# Antibody side-chain swaps at a site on the hemin receptor

A loop tyrosine, flanked in sequence by a phenylalanine and an aspartate, marks the site studied here on the hemin receptor. Its ring offers a flat surface for packing, and its hydroxyl can form hydrogen bonds. The binder is an antibody Fv. All structures and binding changes described here are computed predictions, and none has been measured.

Target sequence: MNVQFGKLGPHEECELELLLSGEKPIALFYDLLPTEFLEHLEQGTLSMLSKDIETSLPLPFSIMLIYKDAPLANLNELVLCIEKSLKETQLEDRLELDRRIGQLLGYSTQDIEFYIQHVSNFYARSRT

Starting Fv: VH: QVQLVQSGAEVKKPGASVKVSCKASGYTFTKLPIHWVRQAPGQGLEWMGYINPDSGDASYHQNFKDRVTMTRDTSISTAYMELSRLRSDDTAVYYCARLSFSRKNVEDRGIWGQGTTVTVSS VL: DIVMSQSPSSLSASVGDRVTITCKSSQSLLLLGKDLNFLAWYQQKPGKSPKLLIYWASRRESGVPDRFSGSGSGTDFTLTISSLQPEDFATYYCQQYLSGLTFGQGTKLEIK

Co-folded model of the target and the binder:
Amino acid sequence: MNVQFGKLGPHEECELELLLSGEKPIALFYDLLPTEFLEHLEQGTLSMLSKDIETSLPLPFSIMLIYKDAPLANLNELVLCIEKSLKETQLEDRLELDRRIGQLLGYSTQDIEFYIQHVSNFYARSRT
Amino acid sequence: QVQLVQSGAEVKKPGASVKVSCKASGYTFTKLPIHWVRQAPGQGLEWMGYINPDSGDASYHQNFKDRVTMTRDTSISTAYMELSRLRSDDTAVYYCARLSFSRKNVEDRGIWGQGTTVTVSS
Amino acid sequence: DIVMSQSPSSLSASVGDRVTITCKSSQSLLLLGKDLNFLAWYQQKPGKSPKLLIYWASRRESGVPDRFSGSGSGTDFTLTISSLQPEDFATYYCQQYLSGLTFGQGTKLEIK
């Protein structure tokens, strides 16, 4: 019996509930924001930080950070980690950035390490 | 209608240079990067690099870095790719492409030019 | 470079068959926290420019028939044609767009 300690996309479809309860500090979206968030942004119960990343990548795209009470320092660190991770070519450095991204998004250690193991297993296979 | 229209076929000798043009219409030329991709006969697609039409800054794949120059003229909405010191294995179809995977704006969808055949022979 | 490896290199199938083409990347194309992968699929017919079919690994481009679907995450991706049609004769390429662009070597699909 295989025992899995985490999963990919562990907060998928639950981000609003987790943000409102305070269990998730920051949610990250691309392209489109789910419509269920719009009322909360209008009412001010949630806030958004939007950032275009186009200038440093072969294709432009935007990220949207949704939060209730997250410190500005954590929002800024998250943006920097995402930008660095998208450019990083060294596996160990990228995995460190991805671990920090997961922490800032409020994922459990179990889910973060599942993701890290998933990526590491591929690169171990590719070396042969 | 959004289009990329490329210049016509070229025949060159080894050692020469070729400059392929790619004229954009139907959208704001400076909005999205233009990529260049080539395909040798019977082979797959090979990315050469891209240019940011707003700034004019280009980024090249390492295999072409010493021989390729990508430029643009915003006044006529045209991108250019120049490949120098041509060799016979540079014989290929050269494509320009506007690449975007955004769902926000239908007009920003990816499009490809029709291709420009460059033949390098003695 | 991120290397993209396609399988098979060629495939022969009959109208109505379900066809799968796989693509493996040398680095994860997944962005942590979302199931969003920097992976596209193209169709190219002889003498024509490539045509985008799928982007973000699973999203179908406008005008692409719903028999085409993309799946996979991280490093392993699949293009599926659920019921093959005569017009689907073409070469198919996967492409990553996380760091530079690289294409798989192509899969030539022939209709019996």
């Amino acid at each position: 019996m295989n025992v899995q300690f985490g999963k990919l996309g562990p907060h998928e479809e639950c981000e609003l509930e987790l943000l409102l309860s305070g269990e998730k500090p920051i949610a990250l979206f691309y392209d489109l924001l789910p419509t269920e968030f719009l009322e909360h942004l209008e009412q001010g119960t949630l806030s958004m930080l939007s950032k275009d990343i186009e200038t440093s990548l072969p294709l432009p795209f935007s990220i949207m950070l949704i939060y209730k009470d997250a410190p500005l320092a954590n929002l800024n660190e998250l943006v920097l980690c995402i930008e660095k991770s998208l450019k990083e070519t060294q596996l160990e450095d990228r995995l460190e950035l991805d671990r920090r991204i997961g922490q800032l998004l409020g994922y459990s250690t179990q889910d973060i390490e599942f993701y890290i193991q998933h990526v590491s297993n591929f690169y171990a296979r590719s070396r042969t | 209608q959004v289009q990329l229209v490329q210049s016509g076929a070229e025949v060159k000798k080894p050692g020469a240079s070729v400059k392929v043009s790619c004229k954009a219409s139907g959208y704001t030329f400076t909005k999205l990067p233009i990529h260049w991709v080539r395909q040798a006969p019977g082979q797959g697609l090979e990315w050469m690099g891209y240019i940011n039409p707003d700034s004019g800054d280009a980024s090249y794949h390492q295999n072409f870095k010493d021989r390729v120059t990508m430029t643009r003229d915003t006044s006529i909405s045209t991108a250019y790719m120049e490949l120098s010191r041509l060799r016979s294995d540079d014989t290929a179809v050269y494509y320009c492409a506007r690449l975007s995977f955004s769902r926000k704006n239908v007009e920003d969808r990816g499009i490809w030019g029709q291709g420009t055949t460059v033949t390098v022979s003695s | 470079d991120i290397v993209m490896s396609q399988s098979p290199s060629s495939l022969s199938a009959s109208v109505g068959d379900r066809v799968t083409i796989t693509c493996k990347s040398s680095q994860s194309l997944l962005l942590l926290g979302k199931d969003l992968n920097f992976l596209a699929w193209y169709q190219q017919k002889p003498g024509k420019s490539p045509k985008l079919l799928i982007y973000w690994a699973s999203r179908r481009e406008s005008g692409v028939p719903d028999r085409f679907s993309g799946s996979g995450s991280g490093t392993d991706f699949t293009l599926t044609i659920s019921s093959l049609q005569p017009e689907d004769f073409a070469t198919y390429y996967c492409q990553q767009y996380l760091s530079g662009l690289t294409f798989g070597q192509g899969t030539k699909l022939e209709i019996k």

Binder residues carry the prefix HC (heavy chain) or LC (light chain). Residues without a prefix, such as that tyrosine, Y30, belong to the target. Numbering is sequential along each chain and follows no antibody convention. Each candidate is built on the best design so far and compared with it.

## LC G33R and LC L36R

LC G33R with LC L36R comes out behind the starting design in the prediction. The swaps put long, positively charged side chains in CDR-L1, replacing a flexible glycine and a hydrophobic leucine. Neither design has a reliable placement on the target, so contacts cannot explain the result. Both swaps are dropped.

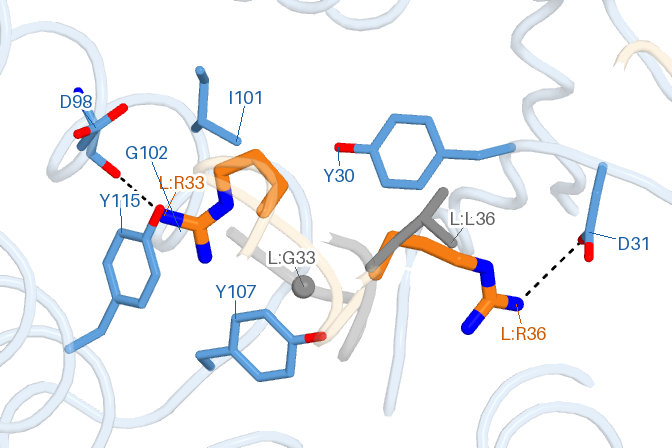
LC G33R and LC L36R with target Y30, D31, D98 and Y115, showing old side chains in gray, new ones in orange and target residues in blue. Here and below, any dashes link polar atoms that lie close in one sampled model; the text follows the consensus of the predictions, so the two can differ.

## HC P33A and LC Y97A

The calculation disfavors HC P33A combined with LC Y97A. Alanine replaces a backbone-restraining proline in CDR-H1 and an aromatic ring in CDR-L3. Lost rigidity or packing surface could be responsible, but the pose remains uncertain. The starting design stays.

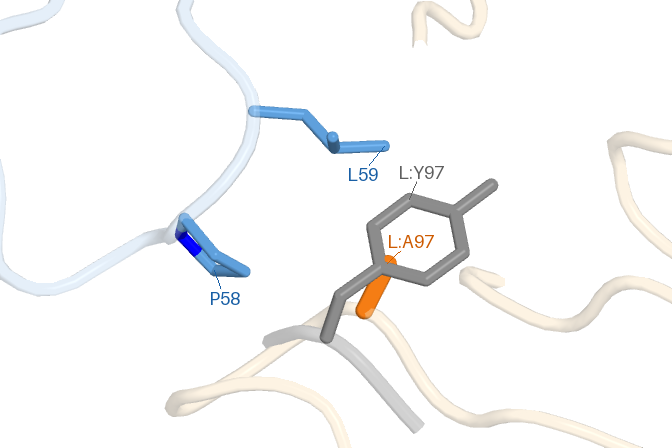
LC Y97A with target P58 and L59.

## LC Y97M, LC L98M and LC G100I

The candidate carrying LC Y97M, LC L98M and LC G100I falls behind in the prediction and is set aside. CDR-L3 takes on flexible methionines and a branched isoleucine, and these hydrophobic side chains yield no dependable binding geometry to interpret.

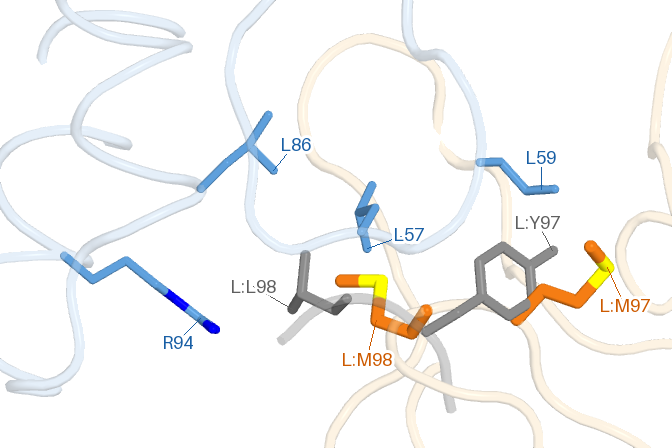
LC Y97M and LC L98M with target L57, L59, L86 and R94.

## LC L32Y and LC D35Y

LC L32Y plus LC D35Y leaves the prediction about where it was. CDR-L1 gains aromatic rings and loses a negative charge, yet its position on the target is still unresolved. Neither swap is kept.

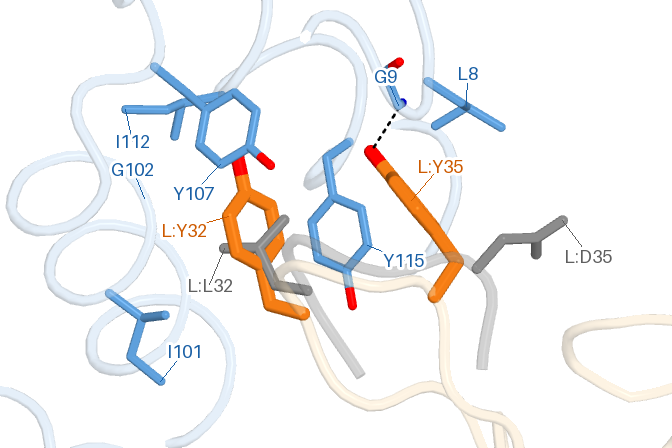
LC L32Y and LC D35Y with target L8, G9, I101, Y107 and Y115.

## LC Q27V and LC L36Y

With LC Q27V and LC L36Y, the candidate comes out roughly level in the prediction. One CDR-L1 position becomes smaller and nonpolar, and the other becomes aromatic. No contacts can be assigned with confidence, and the starting design remains the best design so far.

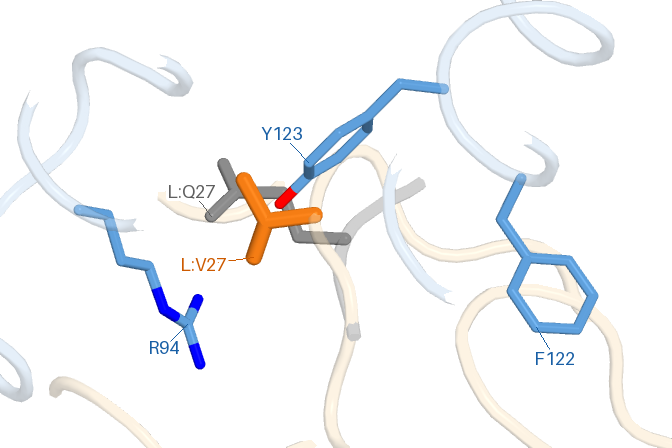
LC Q27V with target R94, F122 and Y123.

## HC L99K, LC K34R and LC F38H

HC L99K, LC K34R and LC F38H together make little difference to the calculation. The lysine-to-arginine swap preserves a positive charge, while the others make hydrophobic positions more polar. The complex is still poorly defined, and the swaps are not carried forward.

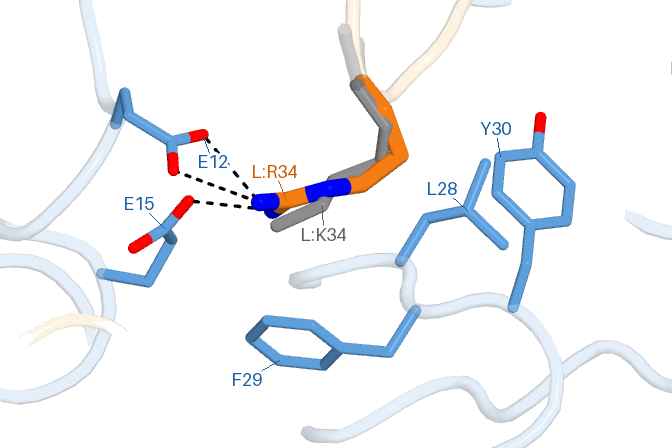
LC K34R with target E12, E15, L28, F29 and Y30.

## HC P33V and HC H35Y

HC P33V with HC H35Y is disfavored by the calculation and discarded. CDR-H1 loses its proline and gains a larger ring, which might alter the loop's shape. Without a trustworthy pose, the cause stays open.

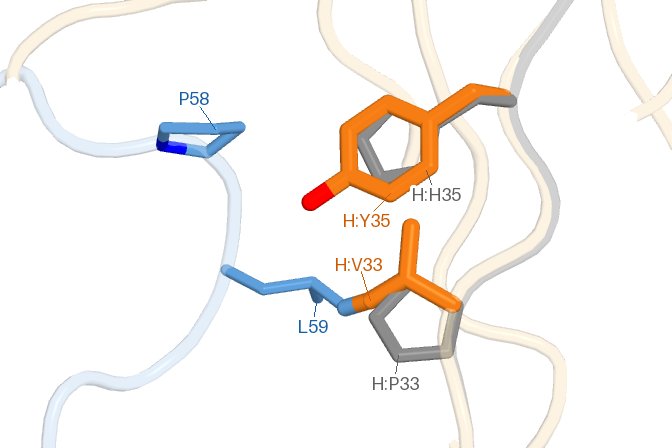
HC H35Y and HC P33V with target P58 and L59, the old binder overlaid on the new pose.

## HC S102T and LC G33F

HC S102T and LC G33F come out ahead in the prediction, and this candidate becomes the best design so far. The Fv now has a defined placement. LC F33 sits in a pocket formed by the helical residues D98, I101, G102, I112 and Y115 and the loop residue Y107. HC T102, in CDR-H3, only grazes D31.

Glycine has no side chain to offer this largely nonpolar pocket, so the new ring plausibly anchors CDR-L1. That is an inference, since the swaps arrive together.

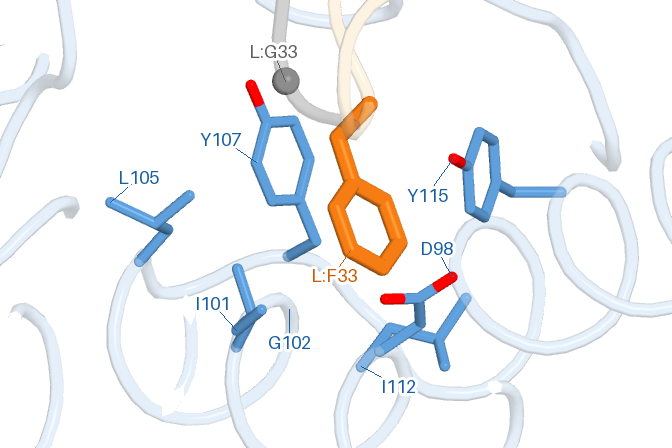
LC G33F with target D98, I101, G102, Y107, I112 and Y115.

## HC H35E and LC F33Y

The calculation favors HC H35E with LC F33Y, and both are carried forward. LC Y33 keeps the phenylalanine's pocket contacts and adds a hydrogen bond to the D98 backbone. Tyrosine seems well suited to a nonpolar pocket with a backbone polar group within reach.

HC H35 lay against P58 and L59, whereas HC E35 only brushes P58. Meanwhile HC P33 moves from P60 to L59, and LC L31 gains contact with L86 and a hydrogen bond from its backbone to Y30. A close approach between the positive charges of LC K24 and target R125 also disappears. Neither swap can be credited alone.

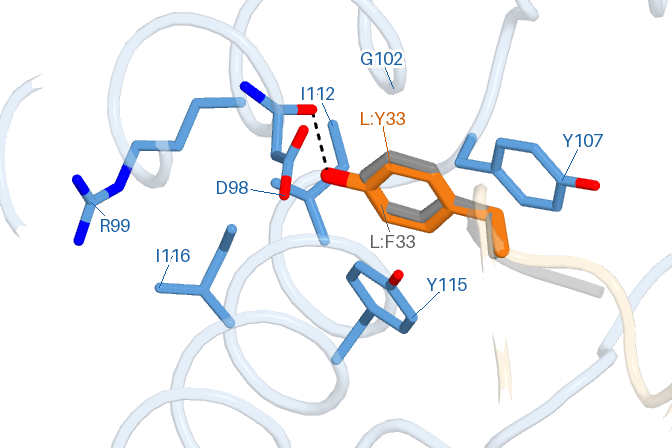
LC F33Y with target D98, G102, Y107, I112 and Y115.

## HC P33A and LC L98Y

Combining HC P33A and LC L98Y puts the candidate behind in the prediction, so neither is kept. HC P33 rested on P58 and L59, but alanine makes no lasting contact. LC Y98 reaches L86, where the leucine only skimmed L57.

The pose shifts, and the LC S28 backbone gains a hydrogen bond to Y123, while LC L31 loses its bond to Y30 and its contact with L86. The new contacts apparently fail to repay what is lost.

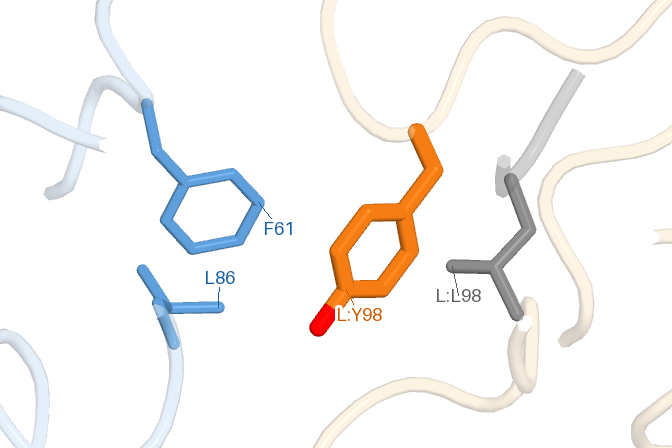
LC L98Y with target F61 and L86.

## HC E35H, HC R103Q and LC K34D

HC E35H, HC R103Q and LC K34D are disfavored as a group by the calculation. LC K34 formed salt bridges with E12 and E15, hydrogen-bonded to the L28 backbone and lay along L28 and Y30. LC D34 instead hydrogen-bonds to Y107 and brings a negative charge close to E15.

The restored HC H35 contacts L59, and HC Q103 trades the arginine's packing on Y30 for faint contacts with D31, P60, F61 and S62. Charge reversal beside the glutamates is a likely cost, though it is not isolated. The best design so far is unchanged.

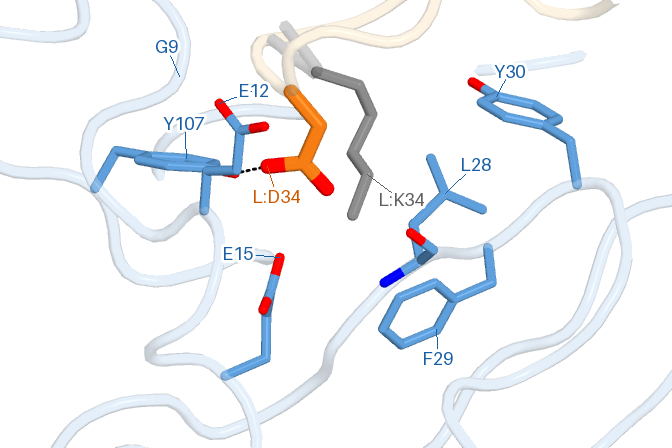
LC K34D with target E12, E15, L28, Y30 and Y107.

## HC R103Q and LC K34I

HC R103Q paired with LC K34I comes out far behind in the prediction and is dropped. LC I34 retains the packing against L28 and Y30 but loses the salt bridges and the backbone hydrogen bond. LC D35 now lies near the like-charged E12. HC Q103 again makes only glancing contacts, and LC F38 loses hold of Y30.

Hydrophobic contact appears insufficient at LC position 34. Both aspartate and isoleucine remove the positive charge that complements this acidic patch.

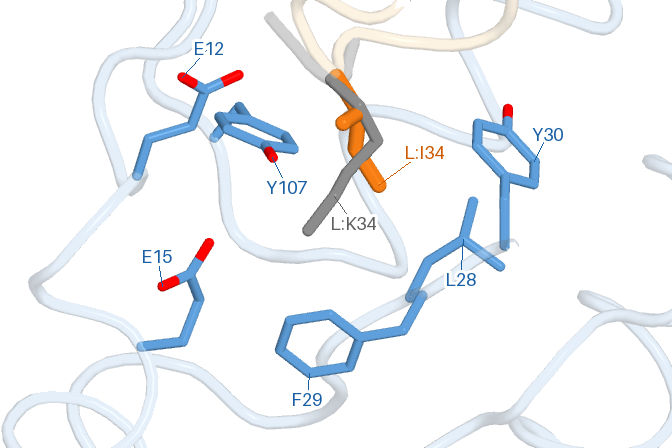
LC K34I with target E12, E15, L28 and Y30.

## HC L32F, HC R103Q and LC L30V

HC L32F, HC R103Q and LC L30V come out far ahead in the prediction, giving a new best design so far. HC Q103 settles against P60 in place of the arginine's contact with Y30. Around it, HC T102 gains a hydrogen bond to the P60 backbone, HC F101 meets L59, and HC P33 moves from L59 to P60.

HC F32 has no stable target contact, where the leucine just reached L59, and LC V30 touches L8 as its predecessor did. A closer fit of CDR-H3 to the target loop may underlie the gain, but no single swap can claim it. HC R103Q also appears in the two preceding candidates, which strengthens the suspicion that losing LC K34 drove their outcomes.

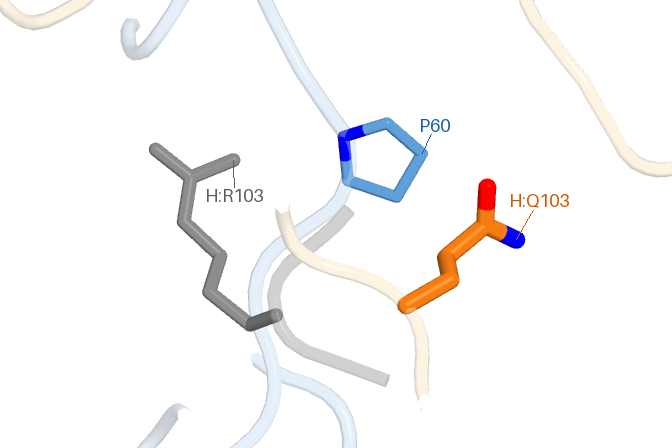
HC R103Q with target P60, the old binder overlaid on the new pose.

## LC V30L and LC Y33W

The calculation strongly disfavors LC V30L with LC Y33W, and both are rejected. LC W33 keeps the pocket contacts and the bond to D98, adding contact with L105 and a hydrogen bond from its backbone to Y115. LC L30 lies against Y115, where valine touched L8.

These local contacts do not explain the loss. However, the pose shifts, HC T102 loses its bond to P60, and HC F101 leaves L59. The larger side chains may be accommodated at the expense of the heavy chain's fit.

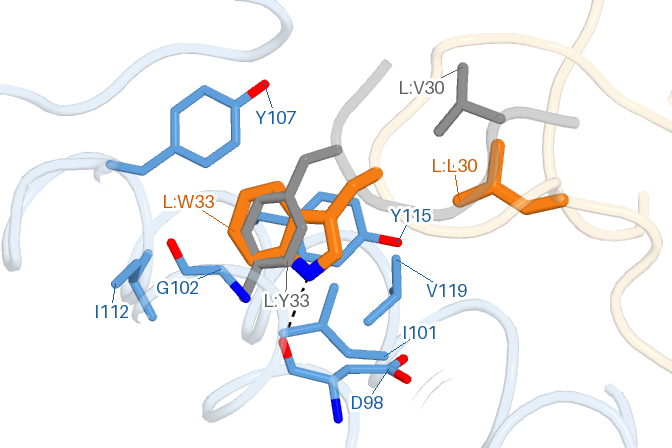
LC Y33W and LC V30L with target D98, I101, Y107, Y115 and V119.

## LC Q27W, LC R59K and LC L101T

The candidate with LC Q27W, LC R59K and LC L101T falls far behind in the prediction and is not retained. LC W27 keeps the glutamine's contacts with F122 and Y123 and adds S126. In CDR-L2, LC K59 preserves the salt bridge to D31.

The smaller, polar LC T101 loses the leucine's contact with P58. HC F101 and LC Y97 also part from L59, and HC Q103 from P60. Looser packing along this nonpolar loop is a plausible cause, although each swap's share is unknown.

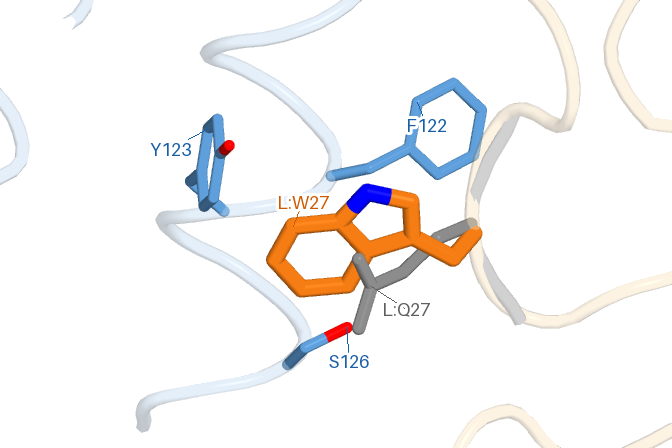
LC Q27W with target F122, Y123 and S126.

## HC L99F and LC F38L

HC L99F with LC F38L is heavily disfavored by the calculation, leaving the best design so far in place. HC F99 contacts L59 as the leucine did, but HC T102 loses its packing on L59 and HC Q103 leaves P60. LC L38 does not maintain the phenylalanine's contact with Y30. Extra bulk may disturb CDR-H3 while the smaller LC side chain leaves Y30 less well covered.

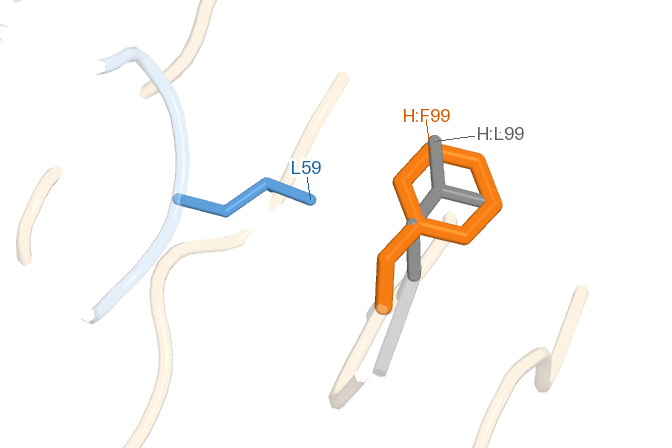
HC L99F with target L59.

## LC F38P and LC Y97V

LC F38P and LC Y97V come out far behind in the prediction and are discarded. Proline, like leucine, loses the contact with Y30, while LC V97 still reaches L59 as the tyrosine did. LC L31 separates from L86, and LC L32 from L28 and F61. This suggests a wider disturbance of CDR-L1, possibly from proline's restricted backbone.

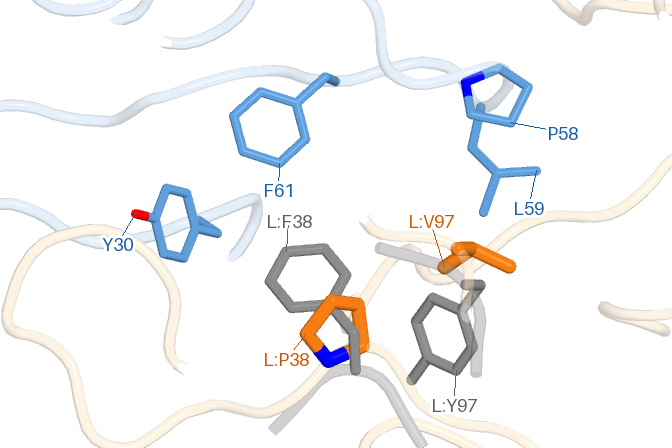
LC Y97V and LC F38P with target Y30, P58, L59 and F61.

## HC L32F, HC H35E, HC S102T, HC R103Q, LC L30V and LC G33Y

The best design overall carries these six swaps. It comes out far ahead of the starting Fv in the prediction, and its interface is modelled with confidence.

Final Fv: VH: QVQLVQSGAEVKKPGASVKVSCKASGYTFTKFPIEWVRQAPGQGLEWMGYINPDSGDASYHQNFKDRVTMTRDTSISTAYMELSRLRSDDTAVYYCARLSFTQKNVEDRGIWGQGTTVTVSS VL: DIVMSQSPSSLSASVGDRVTITCKSSQSLVLLYKDLNFLAWYQQKPGKSPKLLIYWASRRESGVPDRFSGSGSGTDFTLTISSLQPEDFATYYCQQYLSGLTFGQGTKLEIK

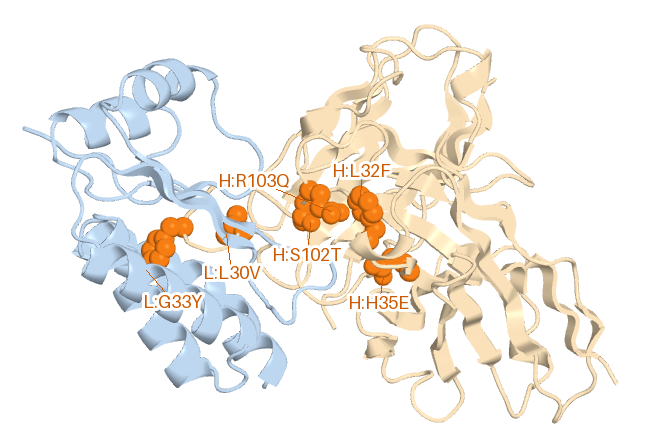
The whole final complex, with the target in pale blue, the binder in pale orange and side chains that differ from the start as orange spheres.

The predictions favor a binder that fills the helical pocket, complements the acidic residues and covers both Y30 and the P58–P60 loop. Because every candidate combines swaps, preferences at single positions are inferred.

In CDR-L1, the favored arrangement has tyrosine at LC position 33, packed among I101, Y107, I112 and Y115 and bonded to the D98 backbone. Beside it, LC L31 and LC L32 supply hydrophobic contact, and LC K34 offers a long, positive side chain to E12 and E15. The aromatic LC F38 and LC W56 meet Y30, while LC R59 pairs with D31.

Along P58–P60, the calculation favors nonpolar surface from HC P33, HC L99, HC F101, LC Y97 and LC L101, with the neutral, polar HC T102 and HC Q103 at P60. It disfavors candidates that remove the positive charge of LC K34, replace the rings of HC P33, LC F38 or LC Y97, or put threonine at LC position 101. It also disfavors added bulk, such as LC W33 or HC F99, when that comes with a poorer fit of CDR-H3 against the target loop.